# Substitutions in a minibinder against a Chromobacterium DUF3168 protein

A cysteine on a β-strand, flanked by acidic loops, marked the binding site on the target, a DUF3168 domain-containing protein from Chromobacterium. All structures and binding effects here came from computation rather than experiment.

Target: MSDKKPPTKPQQVEDSLAELLCRITRSNGYRTNIGQFVQIEGAQLRDDEAVLVICGLEEDISGRAGAGQYRCSATMTLQAQVCGIGPDYRRQAHAILADIKRCLRTNSMPPGLLRGAVQLSKTKIEPMPDDGAGVTLATVELTVEYDDPAE

Starting 92-residue binder: GKLGDYFEVLSFRVLMERPYSRGFRFLVRSSNGQKLIAFVILSPRGYANLTIVRKARRKGDKWVATKEKPELTQEQRRRIVDEVLEALRRNQ

Each step altered the parent sequence, meaning the best binder so far. Substitutions were carried forward only where stated.

## Step 1: Glutamate in place of Leu50, alanine in place of Val81

Loop residue Leu50 touched target Glu49, Gln81 and Cys83, while helical Val81 met target Leu45. Predicted affinity was far lower. No reliable pose emerged, but adding negative charge near an acidic loop and trimming a hydrophobic contact could both have hurt.

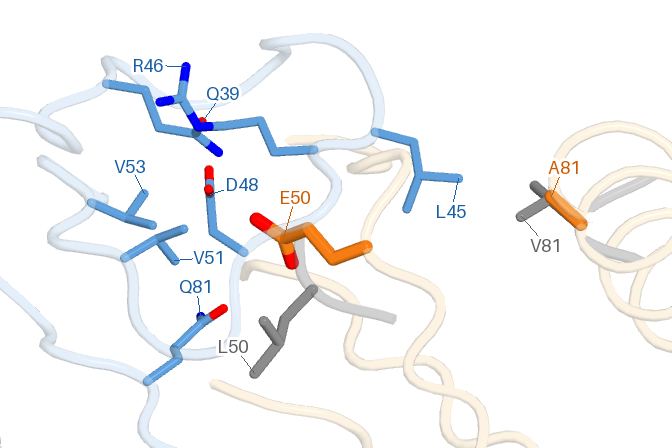
Glu50 and Ala81 (orange; old side chains gray), overlaid on the parent's pose near target Leu45 and Gln81 (blue). Here and below, any dashes link polar atoms that lie close in one sampled model; the text goes by what most predictions agree on, which may be fewer bonds.

## Step 2: Alanine in place of Ile41

Ile41, on strand 3, rested against target Gln81 and Val135. The variant was a poorer predicted binder. Its placement was uncertain, though alanine was probably too small to fill that space.

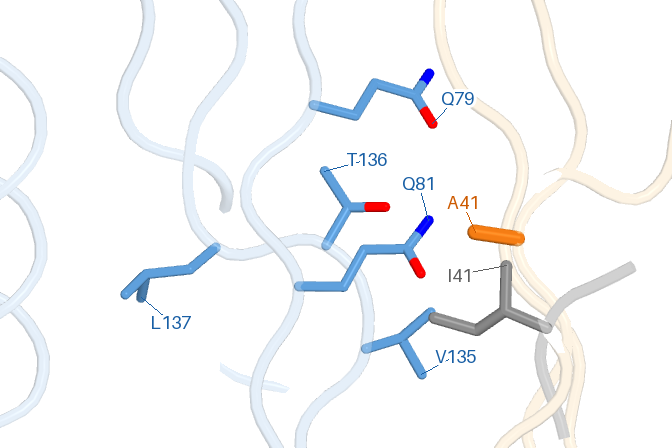
Ala41 near target Gln81 and Val135.

## Step 3: Arginine in place of Leu50, lysine in place of Arg57, glutamine in place of Arg78

Only Leu50 had steady target contacts, with Glu49, Gln81 and Cys83. Predicted affinity was essentially unchanged. Arg50 hydrogen-bonded to the target backbone at Arg46, Asp48 and Gln81, perhaps just offsetting lost packing.

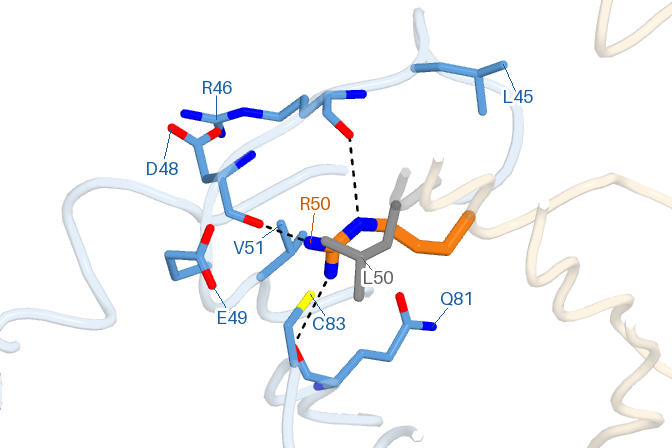
Arg50 near target Arg46, Asp48 and Gln81.

## Step 4: Threonine in place of Ile52, leucine in place of Ala65

Ile52, on strand 4, contacted target Glu49 and Cys83; Ala65, on strand 5, skimmed target Asp131 to Ala133. The pair was predicted to weaken binding. Both new residues merely grazed the target, suggesting that isoleucine's hydrophobic bulk had mattered.

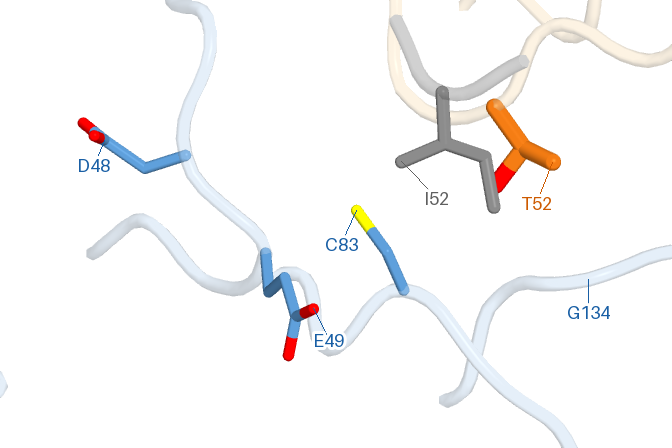
Thr52 near target Cys83 and Gly134.

## Step 5: Tyrosine in place of Phe39, phenylalanine in place of Ile52

Phe39, on strand 3, lay against target Asp130 and Ala133, and Ile52 against target Glu49 and Cys83. This variant was expected to be a stronger binder and became the parent sequence.

In a shifted pose, Tyr39 hydrogen-bonded to target Asp130 and the Gly134 backbone, while Phe52 covered target Cys83 and Val135. The added hydroxyl, the larger hydrophobic surface or both may have helped.

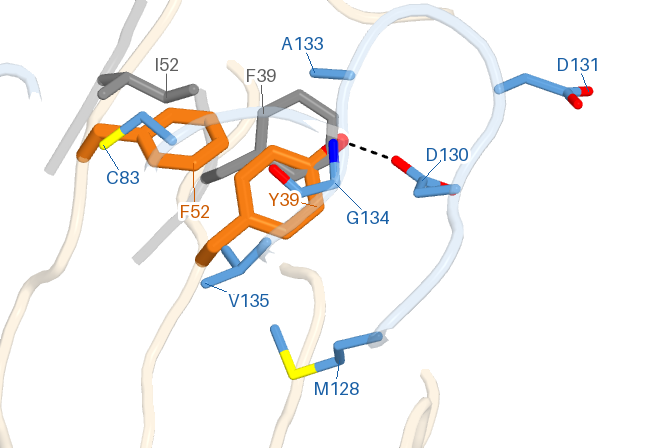
Tyr39 and Phe52 near target Cys83, Asp130 and Val135.

## Step 6: Serine in place of Gly4, alanine in place of Ser21, tyrosine in place of Leu50

Gly4 had no steady contact, Ser21 brushed target Gln79, and Leu50 now only skimmed target Gln44 and Arg46. The substitutions were predicted to stabilize the complex, and all were kept. Tyr50 reached target Val51 and hydrogen-bonded to the target backbone from Arg46 to Asp48, possibly suiting this polar loop better than leucine, although its effect was not isolated.

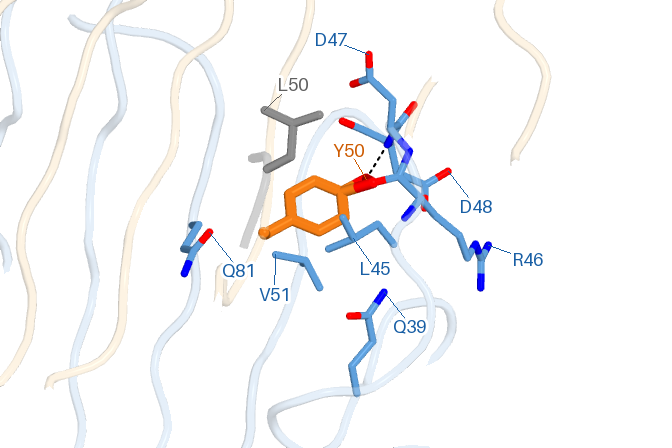
Tyr50 near target Arg46, Asp47 and Val51.

## Step 7: Threonine in place of Phe52, tyrosine in place of Val53, arginine in place of Lys69

Phe52 covered the patch around target Cys83. Neighbouring Val53 and loop residue Lys69 bonded to target Asp47, and Lys69 also paired with target Glu49. Predicted affinity was lower. Thr52 and Arg69 made polar contacts with Asp47, but Tyr53 lost the backbone bond, and threonine covered only Cys83. Either loss might have been responsible.

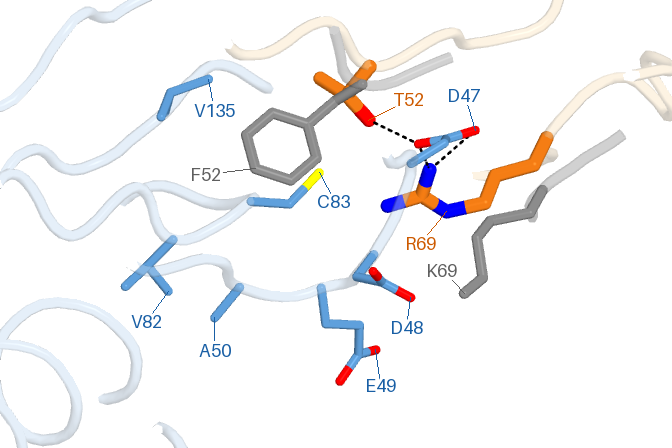
Thr52 and Arg69 near target Asp47 and Cys83.

## Step 8: Isoleucine in place of Tyr50, glutamine in place of Phe52

Tyr50 held the target's Arg46 loop, and Phe52 spanned target Ala50, Cys83 and Val135, among others. The result was a much poorer predicted binder. Ile50 met target Leu45, Gln52 packed against Cys83 alone, and binder Tyr39 lost contacts. New hydrogen bonds to the target backbone apparently could not make up for the lost packing.

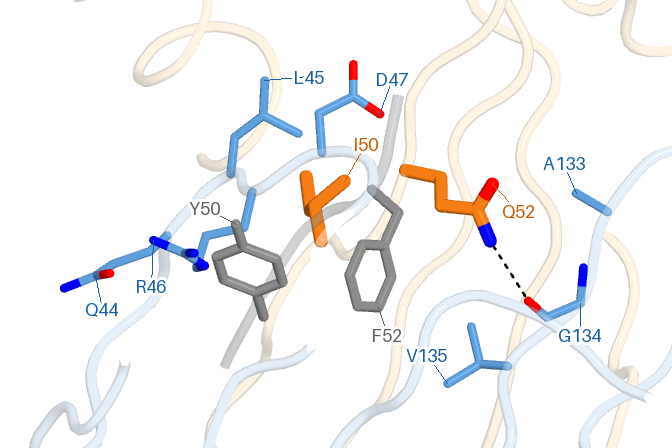
Ile50 and Gln52 near target Leu45 and Gly134.

## Step 9: Glutamine in place of Arg25, tyrosine in place of Arg54

Both strand arginines formed salt bridges, Arg25 with target Asp130 and Arg54 with target Asp47 and Glu49. Replacing them was predicted to destabilize the complex. Gln25 hydrogen-bonded to Asp130, and Tyr54 lay on target Cys83 and Ala133. Reduced charge complementarity was a plausible cause.

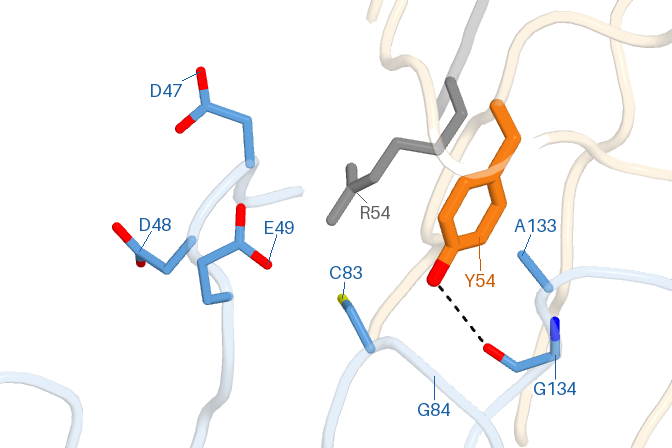
Tyr54 near target Cys83 and Ala133.

## Step 10: Glutamate in place of Arg54, serine in place of Ala65

Arg54 paired with target Asp47 and Glu49, while Ala65 skirted the target's Asp131 loop. Predicted affinity stayed about level. Neither new residue made much contact, but binder Lys59 gained a salt bridge with Asp131. Arg54's bridges thus seemed replaceable, pointing to Arg25 or the added tyrosine in the previous step.

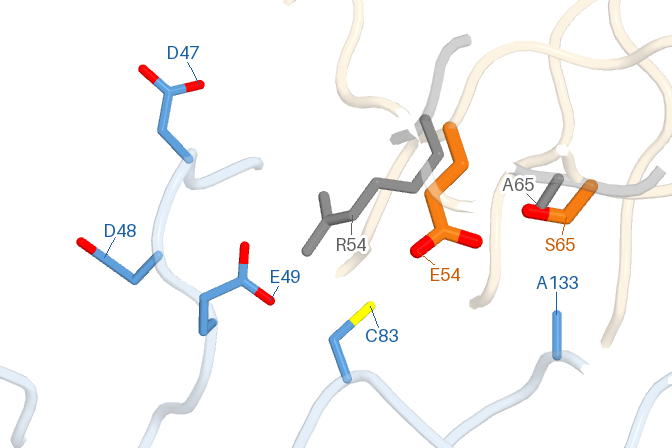
Glu54 and Ser65 near target Cys83 and Ala133.

## Step 11: Leucine in place of Met16, phenylalanine in place of Arg18

On strand 1, Met16 touched target Met128 and Leu137, and Arg18 paired with target Glu126. This variant was expected to be a far weaker binder. Leu16 kept only Met128, and Phe18 leaned on Glu126. Trading a salt bridge for a nonpolar ring beside a carboxylate probably contributed.

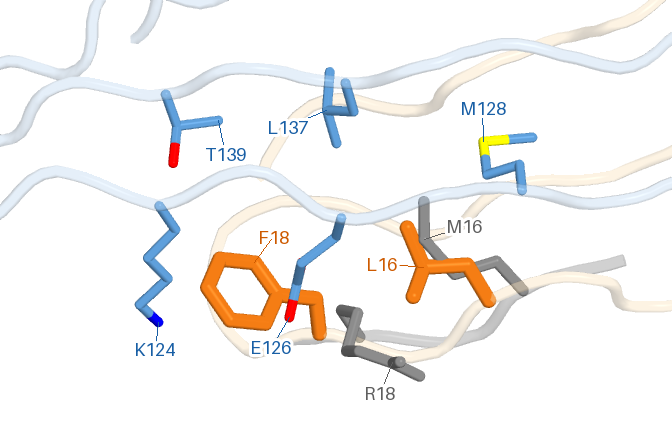
Leu16 and Phe18 near target Glu126 and Met128.

## Step 12: Lysine in place of Met16, isoleucine in place of Val64

Met16 lay on target Met128 and Leu137, and Val64, on strand 5, met target Asp131. Predicted affinity was higher, so both substitutions entered the parent sequence.

Lys16 retained the Met128 contact and added a salt bridge with target Glu126 and a hydrogen bond to the target's Pro127 backbone. Ile64 made little contact, so lysine, with its long hydrocarbon stem and charged tip, was the likelier contributor.

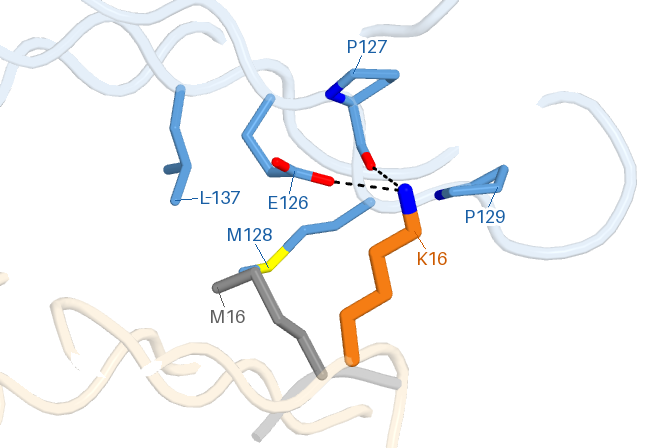
Lys16 near target Glu126, Pro127 and Met128.

## Step 13: Asparagine in place of Tyr50

Tyr50 hydrogen-bonded to the target backbone from Arg46 to Asp48 and touched target Val51. This single substitution was predicted to strengthen binding and was kept. Asn50 retained only Val51, while binder Ser43 and Tyr47 gained packing with target Glu41 and Gly42. Salt bridges to target Glu49 disappeared, however, and the contacts did not clearly explain the gain.

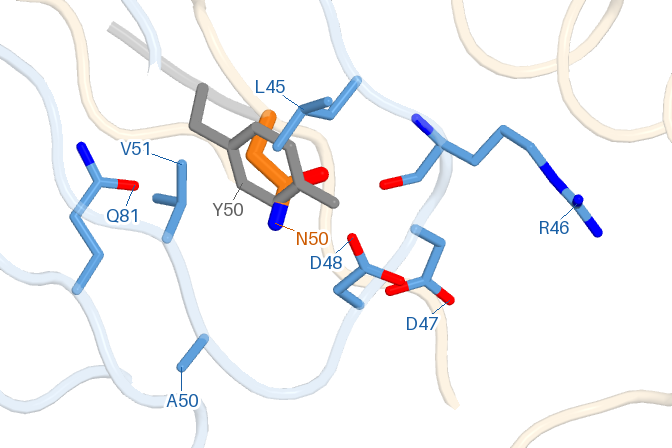
Asn50 near target Arg46 and Val51.

## Step 14: Serine in place of Arg18, methionine in place of Thr51, tyrosine in place of Ala65

Arg18 paired with target Glu126; loop residue Thr51 and strand residue Ala65 hardly reached the target. Together, the changes were predicted to weaken binding. Met51 found target Leu45 and Tyr65 found target Cys83 and Ala133, but Ser18 could not keep the salt bridge, a loss that may have outweighed those gains.

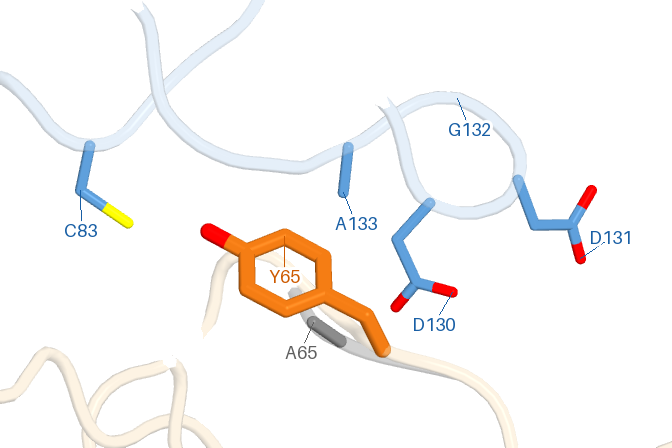
Tyr65 near target Cys83 and Ala133.

## Step 15: Glutamine in place of Arg13, proline in place of Ala48, phenylalanine in place of Leu85

Arg13, on strand 1, paired with target Asp130. Loop residue Ala48 grazed target Ala43 and Gln44, and helical Leu85 had no steady contact. Predicted affinity was much lower. Gln13 lost the salt bridge, while Pro48 and Phe85, neither in steady contact, might have strained the binder's fold.

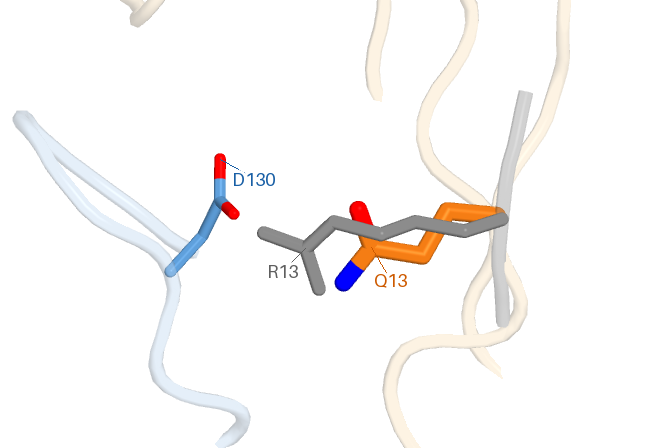
Gln13 near target Asp130.

## Step 16: Methionine in place of Leu15, tyrosine in place of Arg54

Leu15, on strand 1, contacted target Met128 and Asp130, and Arg54 now rested on target Cys83. The pair was predicted to destabilize the complex greatly. Met15 kept only Met128 and Tyr54 stayed on Cys83, modest changes that left so large a drop unexplained.

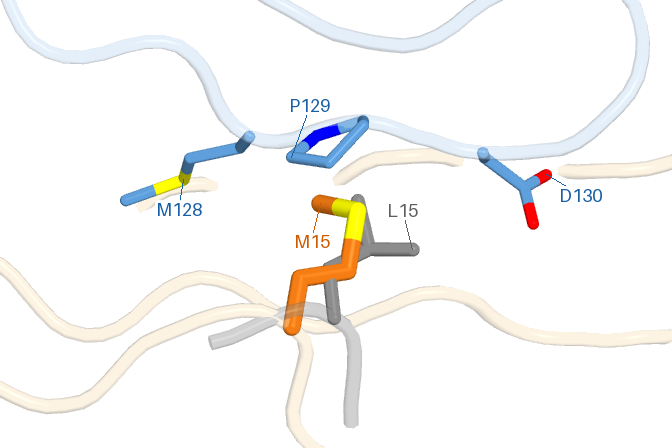
Met15 near target Met128 and Asp130.

## The resulting design

The best design arose in step 13 and was a far better predicted binder than the start. It carried Ser4, Lys16, Ala21, Tyr39, Asn50, Phe52 and Ile64.

Final sequence: GKLSDYFEVLSFRVLKERPYARGFRFLVRSSNGQKLIAYVILSPRGYANNTFVRKARRKGDKWIATKEKPELTQEQRRRIVDEVLEALRRNQ

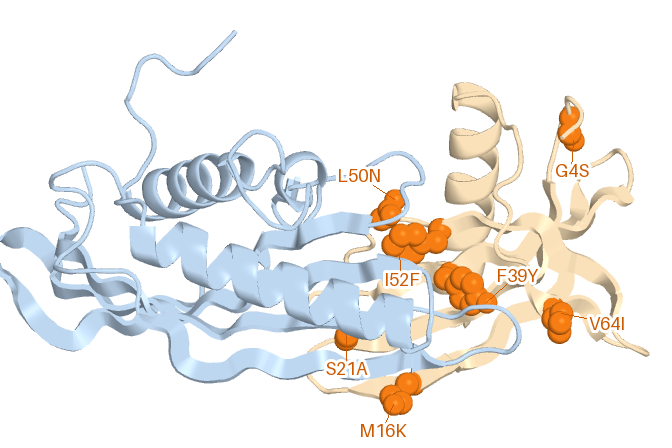
The final complex, with the target pale blue, the binder pale orange and substituted side chains as orange spheres.

## What this target wanted

The predictions favored large side chains over target Cys83 and Val135: tyrosine at binder position 39, isoleucine at 41 and phenylalanine at 52. Beside these they favored positive charge, with binder Arg13 and Arg25 facing target Asp130, and binder Lys16 and Arg18 facing target Glu126. At binder position 50, small, polar asparagine was preferred to tyrosine despite making fewer contacts.

They argued against shrinking binder Ile41, making position 52 polar, removing the arginines at 13, 18 or 25, or putting tyrosine at 54. Only the first of these was tested alone, so the other cautions remained inferences from combined substitutions.